Biochemist: Our target is a DUF503 domain-containing protein from Planctomycetota, and the site spans helices, strands and loops, mixing charged and hydrophobic side chains. The binder is an antibody Fv.

Target: MLKVGILQLHIEIPWAESLKDKRSVIKSIKDKTRRRFNVSISEFDNLDVPNGASLAIVMAGTDAKYILGALDKFRETMREWPEANLIDHQVEIL

Starting design: VH: QVQLQQSGPRLVRPSQTLSLTCAISGDSIDASGTSWSWIRQSPSRGLEWLGRTVVSVPWLDDYAVSVKSRITVNPDTSRNQFTLQLNSVTPEDTALYYCARGEKSRSSADYTFDYWGQGTLVTVSS VL: QSALTQPASVSGSPGQSITISCTGTSSDVGSKGFVSWYQQHPDKAPKVLLYEVSKRPSGVSSRFSGSKSGNTASLTISGLQAEDQADYHCSSRRGPNGYVFGGGTKLTVL

Folding the sequences together gives this model.
């Protein structure tokens, strides 16, 4: 049976003053995430905000516990991420 | 009270690997919001950050471009310590080597080096 | 990768104030990234004095203060004391590529 996990992350980049500064951080997050996790990742809101971003992380599979564990593991990496702070998150399994 | 205690050889031959160890007391090496760095100091270049490990999330490890091809920083949680390995050393790697804890700041979202080891002077010569 | 620029030495008499500069670029000191300052006595490891330009860790005297304007950060030591004689280093994040330090400033208390 198909299961889809959706993790929304809201982050701040308190030092960023321009969209160029933000793009550098967001590119690093996307690139490192894609190398380590089998997920889709994109920015879905606050595109015009230079010091904040809203990211969607999506995983498809058949095992809801595995999907939740993987998304939770990814969320915990954001606590350690240099140059960005995790502000809030929402998780959902469909 | 957090303390970082360094150990390792003080003389290394060119082309060999420099290995140093930093043992931590008063904190856990995998504590949330911390990173663990190696920083070296020489009269000609001053302080130079070499690299770090983020123990709970090792793919966030990072290294200075100048040494990235030659360096590894390895945590050992069972001994609460981390090591520097710098391969293929030359006399230009002669320096006083420090380990340091990085503490992540909420407002800058980055690490400040708040505790340092005592330093190890390493000489690279034949 | 170039170091941040600091004067090689400064001096002052007890009780005076002195200022040490740290000049970088728009990509390090001049960005909204944060500058730290470290004090290093002879044969000792550095000790953090300031972070985020002007914030003092617990236990650091209020005689140490910091500021930043453009691409230059400043450390000011007021009420200079003999034990302030040391080397002083600034540091900054340089984008996502790690940390850069200044060349260091030797403070002599006359």
């Amino acid at each position: 049976m198909l299961k889809v996990g959706i993790l929304q992350l809201h982050i701040e980049i308190p030092w960023a003053e321009s969209l160029k500064d933000k793009r550098s951080v967001i590119k690093s997050i996307k690139d490192k995430t894609r190398r380590r996790f089998n997920v889709s990742i994109s920015e879905f809101d606050n595109l015009d905000v230079p010091n904040g971003a809203s990211l969607a992380i999506v995983m498809a599979g058949t095992d809801a516990k595995y999907i939740l564990g993987a998304l939770d593991k990814f969320r915990e990496t954001m606590r350690e991420w240099p140059e960005a702070n995790l502000i809030d998150h929402q998780v959902e399994i469909l | 009270q957090v303390q970082l205690q360094q150990s390792g050889p003080r003389l290394v031959r060119p082309s060999q690997t420099l290995s140093l160890t930093c043992a931590i007391s008063g904190d856990s090496i995998d504590a949330s919001g911390t990173s663990w760095s190696w920083i070296r100091q020489s009269p000609s270049r001053g302080l130079e950050w070499l690299g770090r490990t983020v123990v709970s999330v090792p793919w966030l490890d990072d290294y200075a471009v100048s040494v990235k091809s030659r360096i590894t920083v390895n945590p050992d949680t069972s001994r609460n310590q981390f090591t520097l390995q710098l391969n293929s050393v030359t006399p230009e790697d002669t320096a006083l080597y420090y380990c340091a804890r990085g503490e992540k700041s909420r407002s800058s979202a980055d690490y400040t080096f708040d505790y340092w080891g005592q330093g190890t002077l390493v000489t690279v010569s034949s | 990768q170039s170091a941040l620029t600091q004067p090689a030495s400064v001096s002052g008499s007890p009780g005076q104030s002195i200022t040490i500069s740290c000049t970088g670029t728009s990509s390090d000191v001049g960005s909204k990234g944060f500058v730290s300052w470290y004090q290093q006595h002879p044969d000792k490891a550095p000790k953090v004095l300031l972070y985020e330009v002007s914030k003092r860790p617990s236990g650091v005297s209020s005689r140490f203060s910091g500021s930043k304007s453009g691409n230059t950060a400043s450390l000011t030591i007021s009420g200079l004391q003999a034990e302030d004689q040391a080397d002083y280093h600034c540091s900054s994040r340089r984008g996502p590529n790690g940390y850069v330090f200044g060349g260091g400033t030797k403070l002599t208390v006359l």

How are the variants judged?

Structural biologist: Every structure and outcome here is computed, not measured. Each variant is compared with the parent sequence, the best design so far. Binder residues carry VH or VL, the others belong to the target, and numbering is sequential along each chain.

Biochemist: What does VH K104Q/A109I do?

Structural biologist: In CDR-H3, VH K104 hydrogen-bonds to the backbone of R79, W81 and A84, while VH A109 rests against P14, E83 and A84, pairing backbones with E83. Replacing both brings a large predicted loss, with no reliable placement of the antibody. Lost charge or crowding by isoleucine could be responsible.

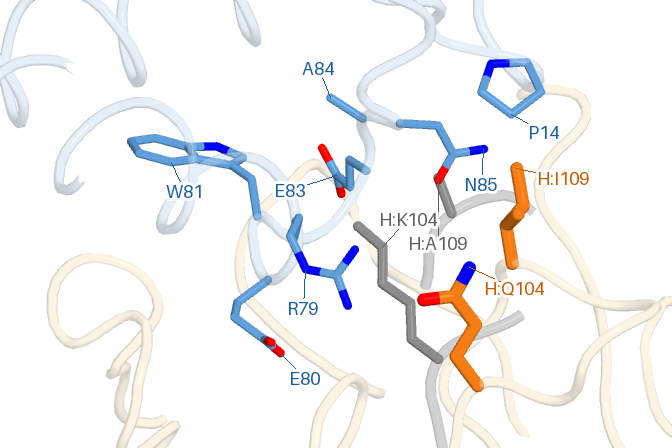
VH K104Q/A109I is overlaid on the parent pose near target P14, W81 and A84, with old side chains gray, new ones orange and target residues blue. The close-ups each come from a single predicted structure, whose polar contacts are dashed; a bond that most other predictions lack is treated as absent in the text.

Biochemist: And VH S56A with VL N97D?

Structural biologist: VH S56 grazes E80, and VL N97 has no consistent partner. Predicted binding is essentially unchanged, so neither replacement is kept. The alanine settles against E80 and the aspartate stays unengaged, while VH S32 loses its hydrogen bond to R79.

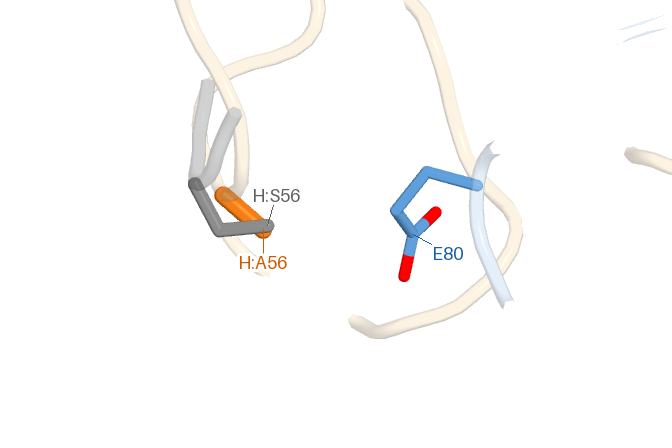
VH S56A is shown with target E80.

Biochemist: What about VH G33Y/W59Y?

Structural biologist: The VH G33 backbone hydrogen-bonds to E80, and VH W59 lies against R36, F37 and T77. This variant is a poorer predicted binder, and its position is uncertain. Tyrosine may fit badly where glycine sits, or cover less surface than tryptophan.

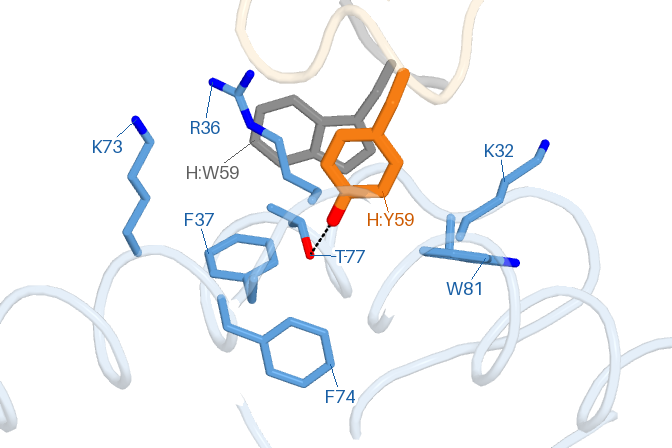
VH W59Y appears with target residues including R36, F37 and T77.

Biochemist: How does VH R106T with VL G33F fare?

Structural biologist: VH R106 hydrogen-bonds through its backbone to N85, and VL G33 brushes W15. The result is a predicted loss. No dependable complex emerges, so contacts cannot explain it.

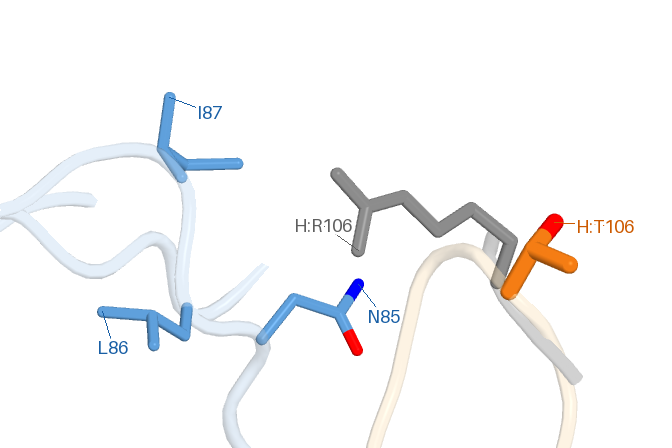
VH R106T is overlaid on the parent pose beside target N85, L86 and I87.

Biochemist: What happens with VH S56A/P58F?

Structural biologist: In CDR-H2, VH S56 only skims E80 and VH P58 makes no lasting contact. The pair gives a large predicted gain and enters the parent sequence. Alanine meets E80, and phenylalanine covers R36, F37 and T77. VH V57 moves from T77 and E80 to K73, and VH R52 gains a salt bridge to E83. Since the earlier variant containing VH S56A makes little difference, the ring is the likelier contributor, perhaps by burying F37 and the arginine's hydrocarbon stem, although it is never tested alone.

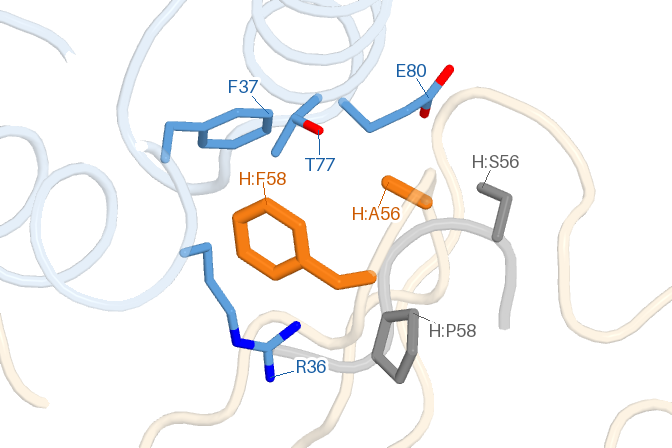
VH S56A/P58F is drawn with target R36, F37, T77 and E80.

Biochemist: On that background, what of VH S32W/D61S?

Structural biologist: VH S32 hydrogen-bonds to E80, and the VH D61 backbone to target K32. The predicted loss is large, leaving no trustworthy arrangement. Tryptophan may be too bulky for the serine's polar niche, or removing an acid near K32 may hurt.

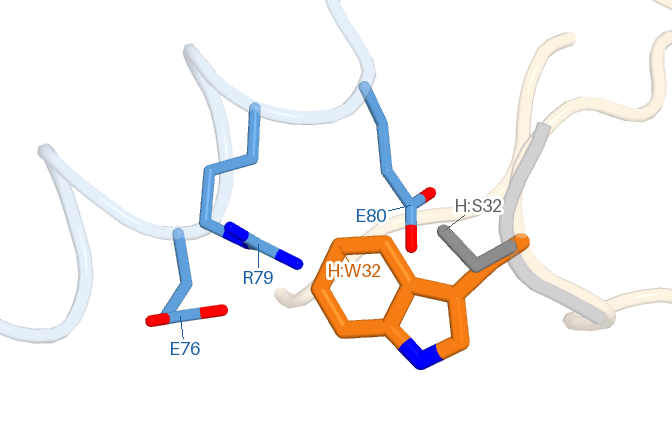
VH S32W is shown beside target E76, R79 and E80.

Biochemist: And VH A31S/T34V with VL S31K/N97S?

Structural biologist: VH A31, VL S31 and VL N97 lightly touch E80, E17 and E83, respectively, while VH T34 has no regular partner. This is a better predicted binder and becomes the parent sequence. VL K31 forms a salt bridge with D21, and VL S97 a backbone hydrogen bond with E83; the VH replacements add no contacts themselves. Elsewhere, VH R106 gains a salt bridge to E12 as VH R52 loses its own. Matching the target's acids plausibly helps, but no single replacement can take the credit.

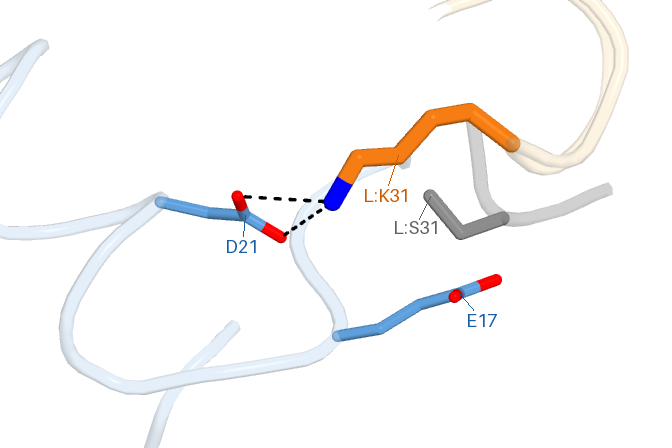
VL S31K appears with target E17 and D21.

Biochemist: What comes of VH A56P/F58L/A109S with VL K31R?

Structural biologist: VH A56 contacts T77 and E80, VH F58 covers the F37 patch, VH A109 sits against P14, E83 and A84, and VL K31 pairs with D21. The variant is a much poorer predicted binder. Serine hydrogen-bonds to the target backbone and arginine keeps the salt bridge, but proline loses T77 and leucine disengages. The polar contacts perhaps cannot repay the lost packing.

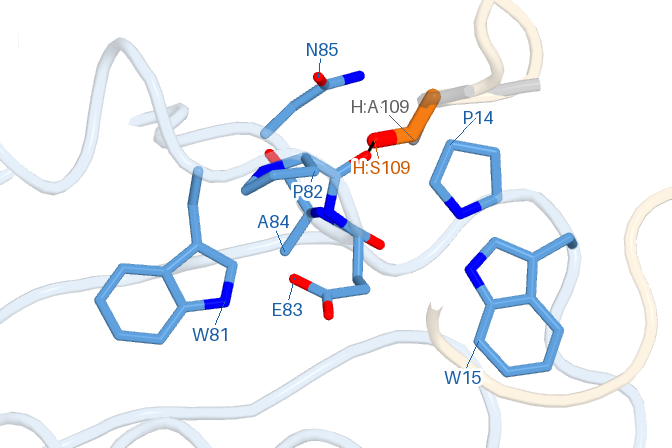
VH A109S is drawn among target residues including P14, P82, E83 and A84.

Biochemist: How about VH V57L/F58L/W59G/S108G?

Structural biologist: VH V57 leans on K73 and VH F58 on the F37 patch; VH W59 now only grazes R36, and VH S108 skims P14 and W15. A large predicted loss follows, and the antibody shifts. VH L57 reaches T77, W81 and P82, VH L58 offers only a backbone hydrogen bond to R36, and the glycines touch little. Removing both aromatic rings may deprive CDR-H2 of its shape and grip.

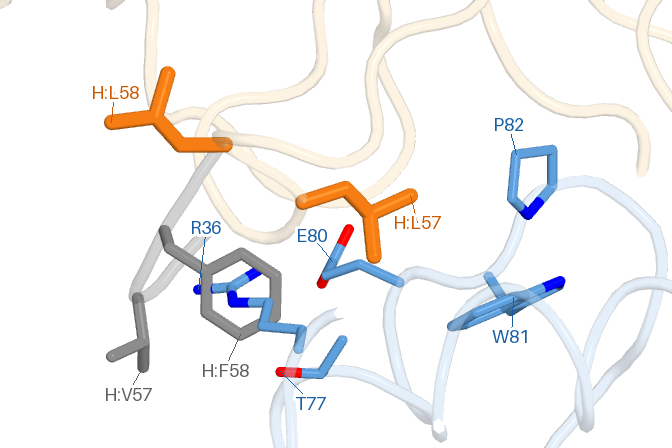
VH V57L/F58L is shown near target R36, T77, W81 and P82, with the parent overlaid on the new pose.

Biochemist: What does VH V55Y/S108W do?

Structural biologist: VH V55 has no persistent contact, and VH S108 just reaches P14 and W15. Here there is a predicted gain, and both replacements are carried forward. Tryptophan lies against P14, while tyrosine brushes E80. The VH A56 backbone gains a hydrogen bond to T77, though VH A109 loses its bond to E83. Aromatic rings suit proline surfaces, but adjustments in CDR-H2 could matter too.

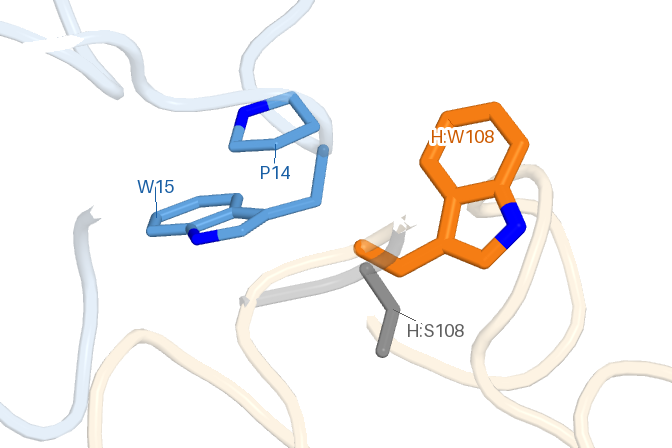
VH S108W appears beside target P14 and W15.

Biochemist: And VL K31Q/R93E?

Structural biologist: VL K31 pairs with D21, and VL R93 rests against E83. This makes a far poorer predicted binder. Glutamine contacts W15 but cannot keep the salt bridge, and glutamate puts negative charge beside E83. Both plausibly spoil the match to this acidic surface.

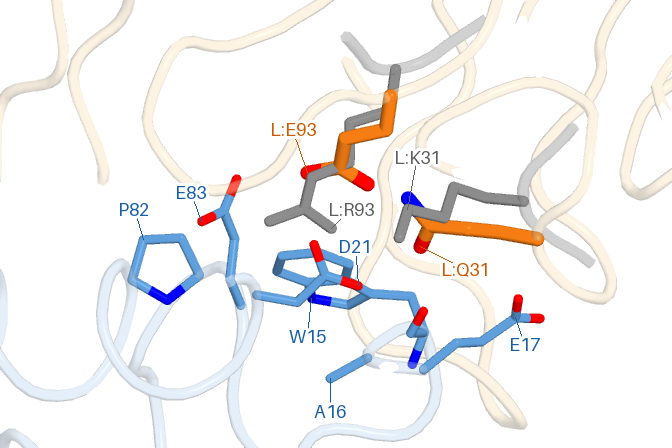
VL K31Q/R93E is drawn with target residues including W15, D21 and E83.

Biochemist: What about VH F58D with VL F34T?

Structural biologist: VH F58 covers R36, F37 and T77, and VL F34 lies against W15. The outcome is a predicted loss. Aspartate retains only R36, and threonine lets go of W15. An acid near the arginine seems not to make up for the missing aromatic surfaces.

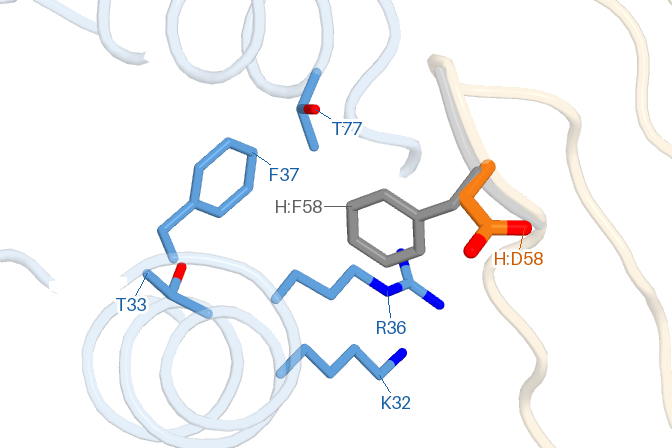
VH F58D is shown with target residues including R36, F37 and T77.

Biochemist: How does VH K104L with VL K31R fare?

Structural biologist: VH K104 now hydrogen-bonds to N85 and the backbone of W81 and A84, while VL K31 pairs with D21. There is a large predicted loss, without a credible docking arrangement. Leucine's side chain cannot donate hydrogen bonds, a plausible cause, although VL K31R also appears in an earlier losing variant.

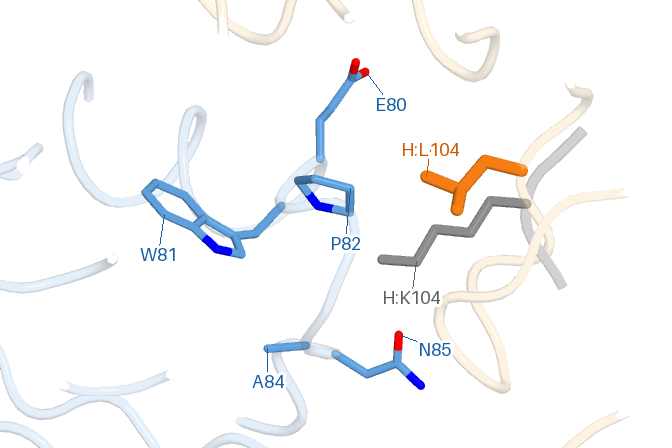
VH K104L appears near target W81, A84 and N85.

Biochemist: And VH A56G with VL K32Y?

Structural biologist: VH A56 nestles against T77 and E80, its backbone bonded to T77, and VL K32 grazes E17. The variant is a much poorer predicted binder whose placement is unresolved. Glycine may loosen the loop, or the lysine's charge may be missed.

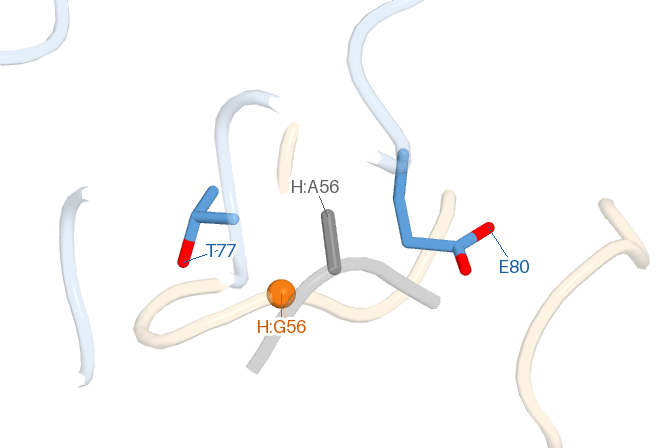
VH A56G is drawn beside target T77 and E80.

Biochemist: What if VH A56G comes with VL R93N?

Structural biologist: The alanine starts from those same contacts, and VL R93 lies against E83. Again the predicted loss is large. Glycine keeps the backbone bond but loses the packing, and asparagine no longer holds E83. Both glycine variants suggest that the methyl group matters, though neither isolates it.

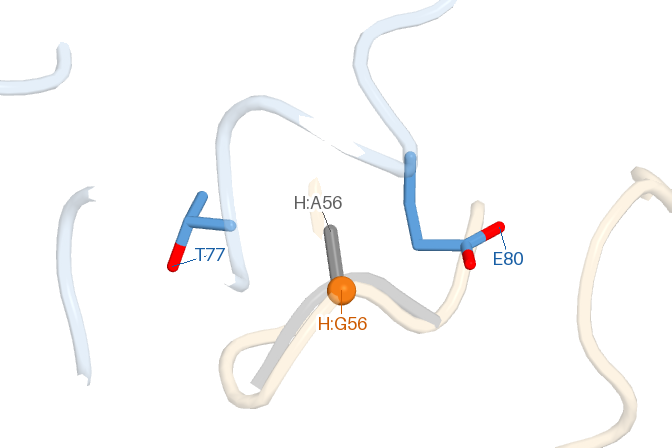
VH A56G in this variant is shown with target T77 and E80.

Biochemist: Which design comes out best overall?

Structural biologist: The one carrying VH A31S/T34V/V55Y/S56A/P58F/S108W and VL S31K/N97S. It is a far better predicted binder than the starting design, with a confidently modelled interface.

Final design: VH: QVQLQQSGPRLVRPSQTLSLTCAISGDSIDSSGVSWSWIRQSPSRGLEWLGRTVYAVFWLDDYAVSVKSRITVNPDTSRNQFTLQLNSVTPEDTALYYCARGEKSRSWADYTFDYWGQGTLVTVSS VL: QSALTQPASVSGSPGQSITISCTGTSSDVGKKGFVSWYQQHPDKAPKVLLYEVSKRPSGVSSRFSGSKSGNTASLTISGLQAEDQADYHCSSRRGPSGYVFGGGTKLTVL

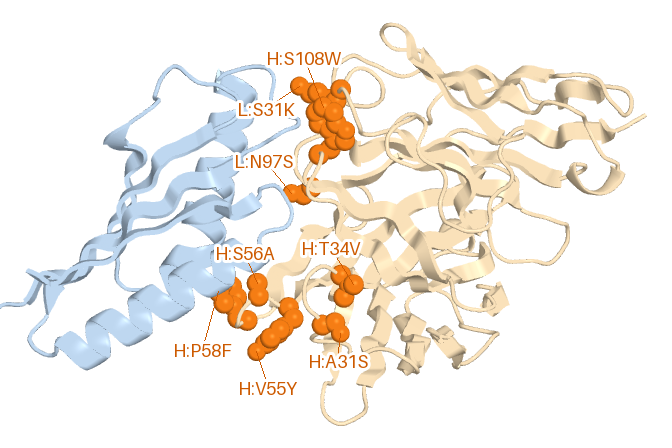
The final complex shows the target in pale blue and the binder in pale orange, with side chains that differ from the start as orange spheres.

Biochemist: So what does this target want from a binder?

Structural biologist: Because replacements come in groups, individual preferences are inferences. The predictions favor an aromatic ring at VH 58 against R36, F37 and T77, and a compact alanine at VH 56 against T77 and E80. In CDR-H3, they favor lysine at VH 104 to bond with backbone carbonyls, with tryptophan at VH 108 and alanine at VH 109 against P14. The light chain does best with lysine at VL 31 for D21, arginine at VL 93 and serine at VL 97 for E83, and phenylalanine at VL 34 for W15. The predictions argue against bulk at VH 32 and VH 33, glycine or proline at VH 56, leucine or aspartate at VH 58, an uncharged VH 104, and an acid at VL 93.